TusD minibinder: what each mutation did at the interface

The target is the sulfurtransferase complex subunit TusD from Gammaproteobacteria, part of a sulfur relay used in tRNA modification. The sequence used here may be one domain of it.

Target sequence, TusD: MRFALLVTAAPDQEAAFLAWRFADAALAEGHEIVRVFFAGAGVAHGNLLSTPPRDETPLTARWQRLQEEHDIELVVCVAAALRRGVVDDLNARSWELPAANLAVGFLISGLGQLAEAQLEADRLVTFPG

Starting design, a 63-residue minibinder: DEEEEEELVDRLLALILRAAAAIKEGSPEAERLIREIFSILESAPPSSIMYLVYQIAIQLLSN

Predicted structure:
Amino acid sequence: MRFALLVTAAPDQEAAFLAWRFADAALAEGHEIVRVFFAGAGVAHGNLLSTPPRDETPLTARWQRLQEEHDIELVVCVAAALRRGVVDDLNARSWELPAANLAVGFLISGLGQLAEAQLEADRLVTFPG
Amino acid sequence: DEEEEEELVDRLLALILRAAAAIKEGSPEAERLIREIFSILESAPPSSIMYLVYQIAIQLLSN
């Protein structure tokens, strides 16, 4: 099956960990993840500065690994990202911010990408916070 | 026991994904898988993560 994921849970919430576990399990079972869309508090997944305790792998890094291995699109909602201080180089320049912090492998885009994913995928699965 | 819960979550996710595919294909296996999933969920100790897994099952397995 082809899945699209909507993650609004923050990276420190159980639903966010479950979203990653769902994606990993789906790929292991031979399914596809068309796109993972991070919105609301979920945009923090794209923040390269996310640093949990040293003995844990950050969810950001876990998603980056899946993106590299399976070529999954990781999309962060532009409006929610800017509101929560997650910015790419283009937006940092446009808003005259001192730095960009978007993690490698993530893209900033609008809600149209979610709508397109819903048309392409067999199912949309949501992970609310 | 957290190790037992993690194994149960992984087992449930695999069963849910197989059941979702079986439903889409019209496979008779879907009913057996759904019964197994909800039997496990009903017997598992209640926890926040188990409730979230239950919600995924509802999202994917109810039409």
């Amino acid at each position: 099956m082809r899945f699209a994921l909507l993650v609004t849970a923050a990276p420190d919430q159980e639903a966010a960990f479950l979203a990653w576990r769902f994606a990993d399990a789906a790929l292991a079972e031979g399914h596809e993840i068309v796109r993972v869309f991070f919105a609301g508090a979920g945009v923090a997944h794209g923040n390269l500065l996310s640093t949990p305790p040293r003995d844990e792998t950050p969810l950001t890094a876990r998603w980056q690994r899946l993106q590299e291995e399976h070529d999954i699109e990781l999309v962060v909602c532009v409006a929610a990202a800017l509101r929560r201080g997650v910015v790419d180089d283009l937006n940092a320049r446009s808003w005259e911010l001192p730095a960009a912090n978007l993690a490698v492998g993530f893209l900033i885009s609008g809600l149209g990408q979610l709508a397109e994913a819903q048309l392409e995928a067999d199912r949309l699965v949501t992970f609310p916070g | 026991d957290e190790e037992e819960e993690e194994e149960l979550v992984d087992r449930l996710l695999a069963l849910i994904l197989r059941a979702a595919a079986a439903i889409k294909e019209g496979s008779p296996e879907a009913e057996r898988l759904i019964r197994e999933i909800f039997s496990i969920l009903e017997s598992a100790p209640p926890s926040s993560i188990m409730y979230l897994v239950y919600q995924i099952a509802i999202q994917l397995l109810s039409n």

Every structure and every outcome on this page was computed by a structure prediction model, and none of it was measured in a lab.

The binder used two of its helices, the first and the third, to cover a mixed surface on the target. The middle of that surface was greasy: the target's Phe3, Leu18, Phe22, Ala25, Ala26, Val125 and Phe127. Charged residues surrounded it: the target's Glu14, Arg21, Glu29 and Asp122. In the starting design, Leu17 of binder helix 1 sat in the greasy part, against the target's Phe3, Phe22, Ala25, Ala26 and His31, while Leu13 covered Leu18, Arg21 and Phe22. Around them, the binder's Asp10 paired with the target's Arg21, Arg18 with Glu29, and Lys24 with Asp122. From helix 3, the binder's Ile49, Leu52, Val53, Ile56 and Leu60 added more hydrophobic cover, and Gln59 hydrogen-bonded to the target's edge strand at Arg123 and Thr126.

The first mutant changed one residue in the middle of helix 1. The A14V mutation was predicted to strengthen binding to the target, and the mutant became the new parent sequence. Ala14 had only grazed the target's Glu29, whereas Val14 rested firmly against it. The likely reason is size: valine is large enough to cover the carbon part of the glutamate side chain. Elsewhere, the binder's Ile49 gained contact with the target's Glu14, and Arg18 lost some of its contact with Glu29 but kept its salt bridge.

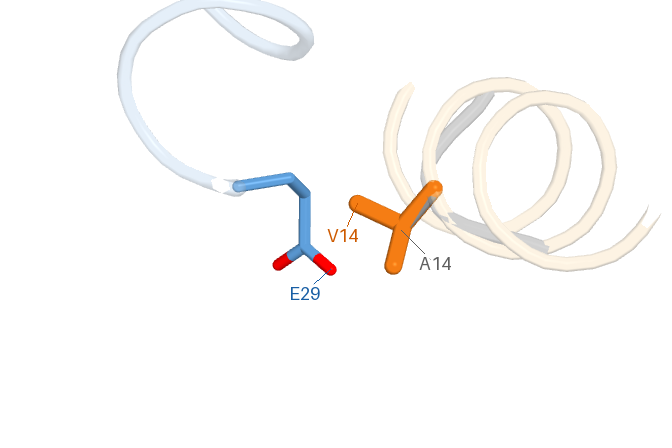
The A14V mutation beside Glu29 of the target, with the old side chain in gray, the new one in orange and the target in blue. These views use one predicted model apiece and draw its polar contacts as dashes; the description keeps to bonds found in a majority of the models.

The next mutant carried two mutations, one in each contacting helix. The modeled complex suggested that R18F and Q59T, made together, greatly loosened binding to the target versus the parent sequence, which was kept. Arg18 had formed a salt bridge with the target's Glu29, and Phe18 could only lie against that residue. Gln59 had hydrogen-bonded through its backbone to the target's Arg123 and through its side chain to Thr126; Thr59 merely brushed Arg123 and Leu124. The binder's Glu6, Val14 and Ala21 also lost contacts. Threonine is shorter than glutamine, which may be why the strand contacts were lost, but this mutant alone could not divide the damage between the two positions.

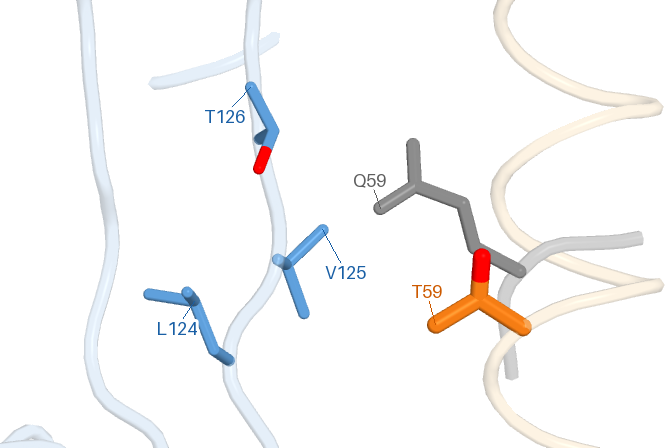
The Q59T mutation near Leu124, Val125 and Thr126 of the target.

Lys24, near the end of helix 1, was changed next. Applied to the parent sequence, the K24R mutation was predicted to be binding-neutral, so the parent sequence stayed in place. Lysine and arginine made the same contacts here: each lay against the target's Met1 and Asp122 and formed a salt bridge with Asp122. The preserved positive charge probably explains the result. The binder's Ala21 lost its contact with Met1, with no visible penalty.

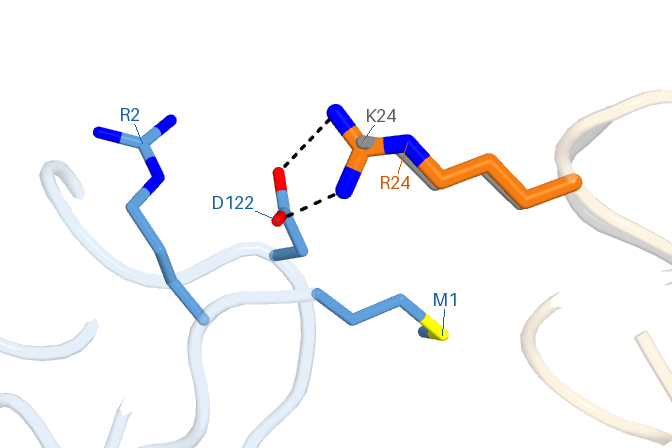
The K24R mutation near Met1, Arg2 and Asp122 of the target.

Another mutant tested position 18 by itself. The R18F mutation was predicted to weaken binding to the target, and the parent sequence was retained. The salt bridge to the target's Glu29 disappeared, and Phe18 made only marginal contact with that residue. Phenylalanine has no charge to offer a glutamate, which is the likely cause. The surroundings shifted too: the binder's Val14 came away from Glu29, and Glu6 exchanged its salt bridge with the target's Arg21 for a backbone hydrogen bond, while Val9 moved against Arg21. The predicted loss was smaller than that of the R18F and Q59T pair, made in the same parent sequence, so Q59T probably did harm of its own.

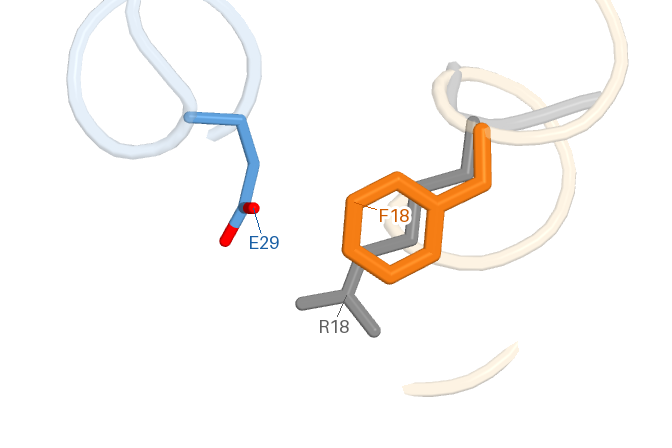
The R18F mutation beside Glu29 of the target.

Position 24 was then given a hydrophobic residue. The modeled complex suggested that K24I loosened binding to the target versus the parent sequence, which did not change. Ile24 still lay against the target's Met1 but had lost both the contact and the salt bridge with Asp122. Ala21 again lost its contact with Met1, as it had in the neutral K24R mutant, so that loss is a poor explanation. The missing positive charge opposite an aspartate is a better one.

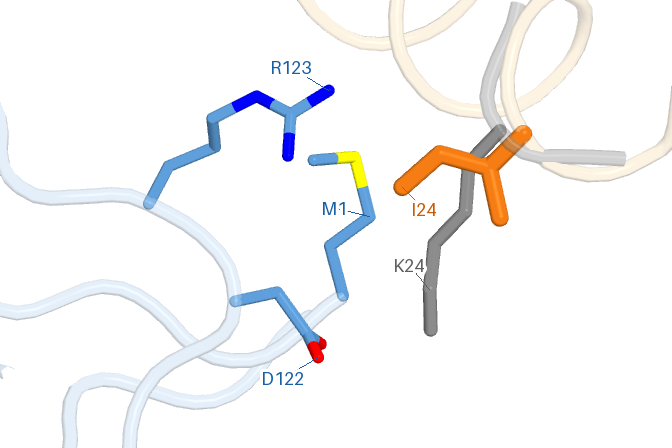
The K24I mutation near Met1, Asp122 and Arg123 of the target.

Glu6, in the first half of helix 1, came next. Applied to the parent sequence, the E6L mutation was predicted to favor binding, and the mutant became the parent sequence. Glu6 had lain against the target's Arg21 and formed a salt bridge with it. Leu6 gave that up and settled against the target's Phe17 instead. A leucine suits an aromatic neighbor better than a charged glutamate does, and this may have outweighed the lost salt bridge. The gain came even though the binder's Ile49 lost its contacts with the target's Glu14 and Leu18.

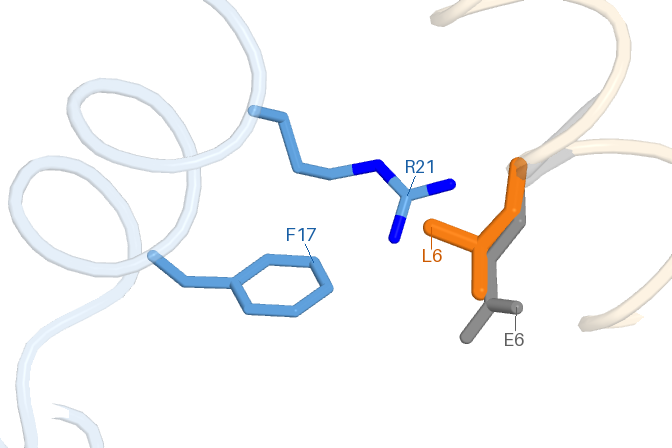
The E6L mutation near Phe17 and Arg21 of the target.

Position 18 was revisited with an aliphatic residue. The R18L mutation was predicted to weaken binding to the target, and the parent sequence was kept. As with phenylalanine, the salt bridge to the target's Glu29 was lost and the new side chain scarcely reached that residue. Leucine and phenylalanine differ in shape but both lack a charge, which again points to the lost pairing with Glu29.

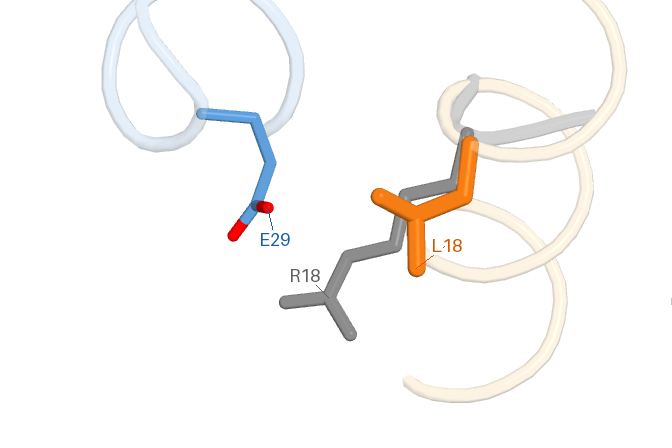
The R18L mutation beside Glu29 of the target.

The following mutant trimmed one carbon from a hydrophobic residue in helix 3. The modeled complex suggested that I56V tightened binding to the target versus the parent sequence, and the mutant replaced it as the parent. Ile56 had touched the target's Leu18, Phe22 and Phe127; Val56 kept the two phenylalanines and let go of Leu18. The contacts do not explain why a smaller side chain with fewer neighbors came out ahead.

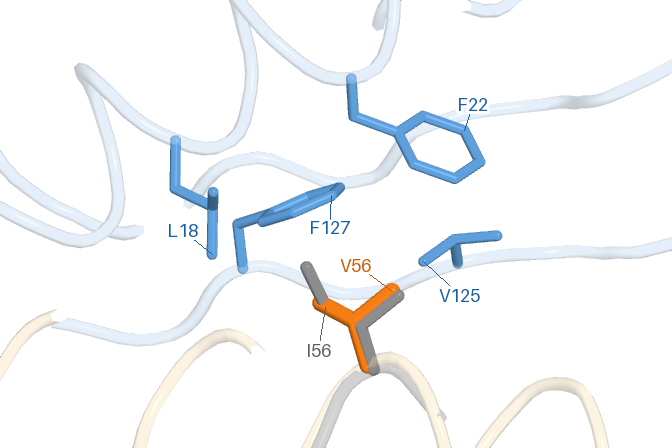
The I56V mutation near Leu18, Phe22, Val125 and Phe127 of the target.

Leu52, also in helix 3, was cut back to alanine. Applied to the parent sequence, the L52A mutation was predicted to be binding-neutral, and the parent sequence stayed. Leu52 had rested against the target's Glu14 and Ala15, while Ala52 made only faint contact with Ala15 and Leu18. Nearby, the binder's Ser48 exchanged a hydrogen bond with Glu14 for simple contact, and Ile49 moved against Glu14 and Phe17. Those new contacts may have made up for the smaller side chain.

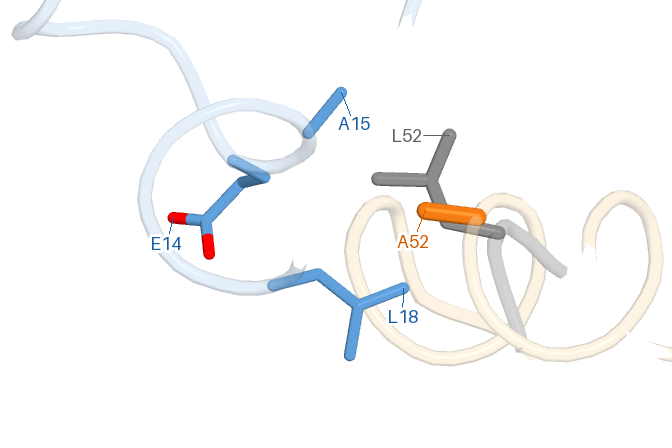
The L52A mutation near Glu14, Ala15 and Leu18 of the target.

The same position was then tried with proline. The L52P mutation was predicted to leave binding to the target unchanged, and the parent sequence was not replaced. Pro52 lay against the target's Ala15 and Leu18 rather than Glu14 and Ala15. The binder's Ser48, Ile49 and Val56 picked up contacts with Glu14, Phe17 and Val125 respectively, which may have balanced the change. Proline usually disturbs a helix, so this neutral prediction deserves caution.

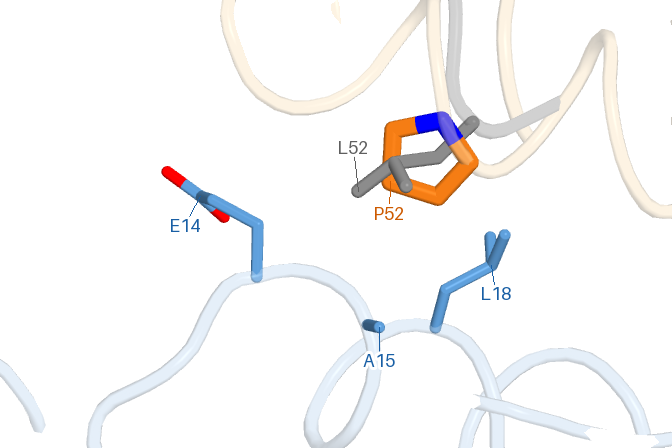
The L52P mutation near Glu14, Ala15 and Leu18 of the target.

The next mutant again paired a mutation in helix 1 with one in helix 3. The modeled complex suggested that E2R and I49M, made together, tightened binding to the target versus the parent sequence, and the mutant became the new parent. Glu2 had made no lasting contact, but Arg2 of the binder formed a salt bridge with the target's Glu14. Ile49 had only skimmed Glu14 and Phe17, whereas Met49 lay against Glu14 and Leu18. Opposite charge at position 2 and a longer, flexible side chain at position 49 could each have helped, but the two were not tested apart. Leu6 also regained contact with the target's Phe17. On the debit side, the binder's Glu5 came close to Glu14, a like charge, and Ser48 lost its hydrogen bond to Glu14.

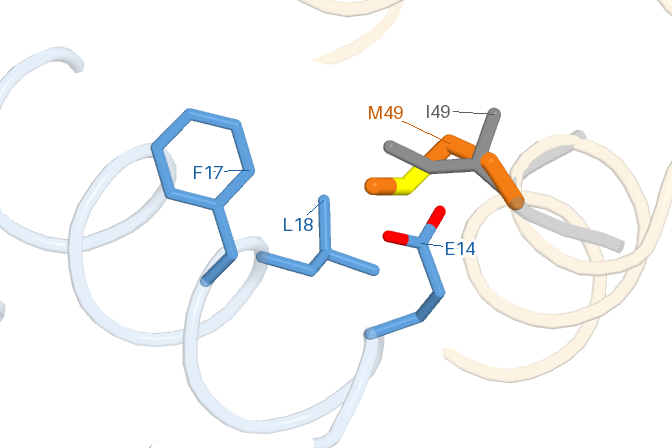
The I49M mutation near Glu14, Phe17 and Leu18 of the target.

Leu17, in the greasy center, was then made polar. Applied to the parent sequence, the L17N mutation was predicted to disfavor binding strongly, and the parent sequence was kept. Leu17 had touched the target's Phe3, Phe22, Ala25, Ala26 and His31. Asn17 lost Phe3, Phe22 and Ala25, keeping Ala26 and His31 and adding Glu29 and a backbone hydrogen bond to His31. New hydrogen bonds from Ser48 and Met49 to the target's Glu14 did not rescue it. A polar amide is a poor match for a pocket lined by phenylalanines and alanines.

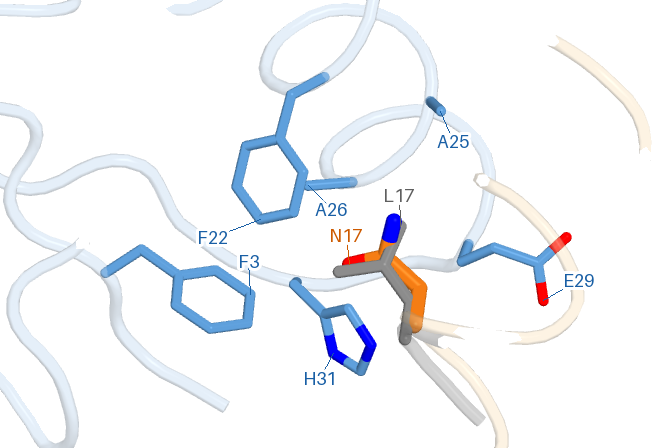
The L17N mutation near Phe3, Phe22, Ala25, Ala26, Glu29 and His31 of the target.

Histidine was placed at the same position. The L17H mutation was predicted to weaken binding to the target severely, and the parent sequence stayed. Here the contacts looked intact: His17 touched the same five target residues as Leu17 and added a side-chain hydrogen bond to the backbone of Phe22. The contact list therefore does not show the problem, though a polar ring in a hydrophobic pocket is a plausible cause, consistent with the asparagine result.

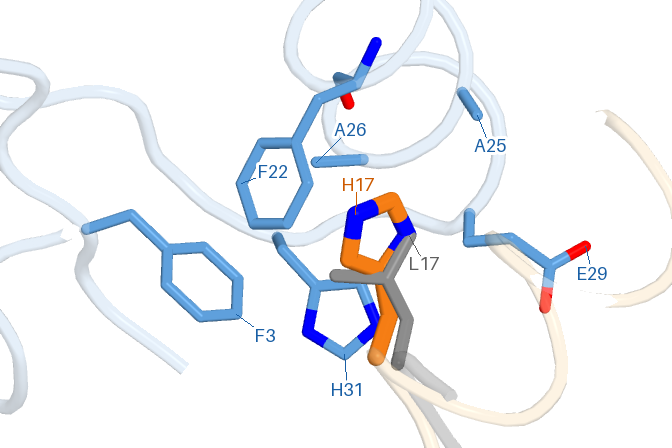
The L17H mutation near Phe3, Phe22, Ala25, Ala26, Glu29 and His31 of the target.

A small change followed at position 20, one turn further along helix 1. The modeled complex suggested that A20S did not change binding to the target versus the parent sequence, which was retained. Both alanine and serine lay against the target's Met1. The two are close in size, and the added hydroxyl found no partner on the target.

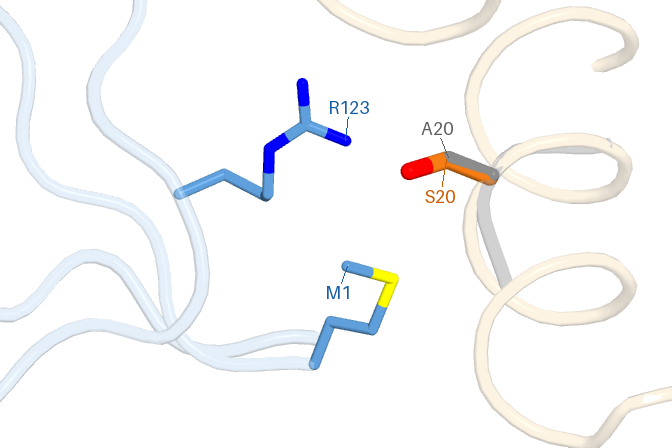
The A20S mutation near Met1 and Arg123 of the target.

Two positions were then changed at once. Applied to the parent sequence, R2A and L52Q together were predicted to disfavor binding, and the parent sequence was kept. Ala2 lost the salt bridge to the target's Glu14 and touched nothing, while Gln52 kept Ala15 but lost Glu14. Leu6 also came away from Phe17. New hydrogen bonds from Ser48 and Met49 to Glu14 did not make up for this. Since alanine and proline had been neutral at position 52 in an earlier parent, the lost charge at position 2 is a reasonable suspect, but the pair leaves it unproven.

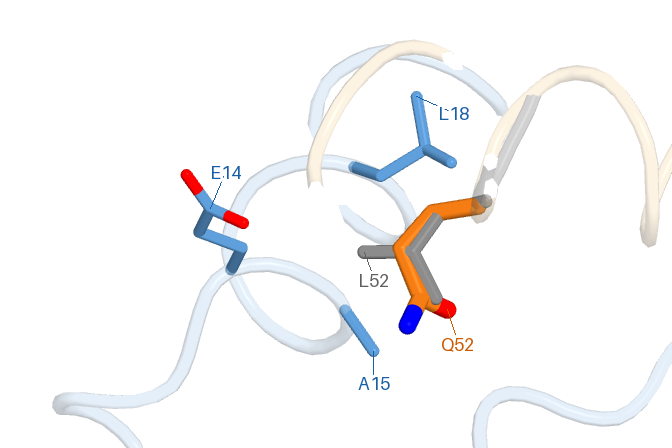
The L52Q mutation near Glu14, Ala15 and Leu18 of the target.

The last mutant lengthened an acidic side chain in helix 1. The D10E mutation was predicted to weaken binding to the target, and the parent sequence remained. Glu10 still formed the salt bridge with the target's Arg21, so charge was not the issue. The binder's Leu6 lost its contact with Arg21, perhaps because the longer acid took up more room there.

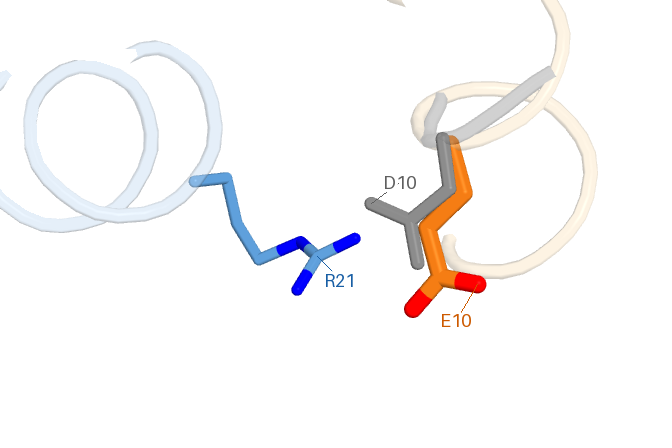
The D10E mutation beside Arg21 of the target.

The best design overall was therefore the mutant that introduced E2R and I49M, which also carried A14V, E6L and I56V from earlier rounds. It was predicted to bind far better than the starting design.

Final design: DREEELELVDRLLVLILRAAAAIKEGSPEAERLIREIFSILESAPPSSMMYLVYQVAIQLLSN

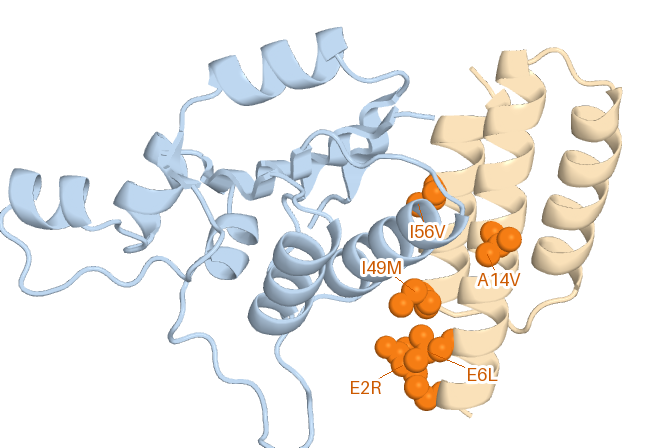
The whole final complex, with the target in pale blue, the binder in pale orange and the side chains that differ from the start as orange spheres.

The predictions favor a binder that fills the greasy center of this site and matches the charges around it. Position 17 mattered most clearly: it wants leucine against the target's Phe3, Phe22, Ala25 and Ala26, and polar replacements should be avoided even when they keep the contacts. Position 18 wants arginine for Glu29, since both uncharged replacements were predicted to be worse. Position 24 wants a positive charge for Asp122, and lysine or arginine will do. Position 10 favors aspartate over glutamate for Arg21.

Other positions were about fit. Valine was favored over alanine at 14 and over isoleucine at 56, and leucine over glutamate at 6, near Phe17. Arginine at 2 and methionine at 49 were favored as a pair, so their separate worth is unknown. Gln59 is best kept for its hydrogen bonds to the strand, although its replacement was only tried alongside R18F. Position 20 accepted alanine or serine, and position 52 tolerated alanine and, more doubtfully, proline. Leu13, Val53 and Leu60 also covered the hydrophobic surface but were never varied, so their importance is inferred from contacts alone.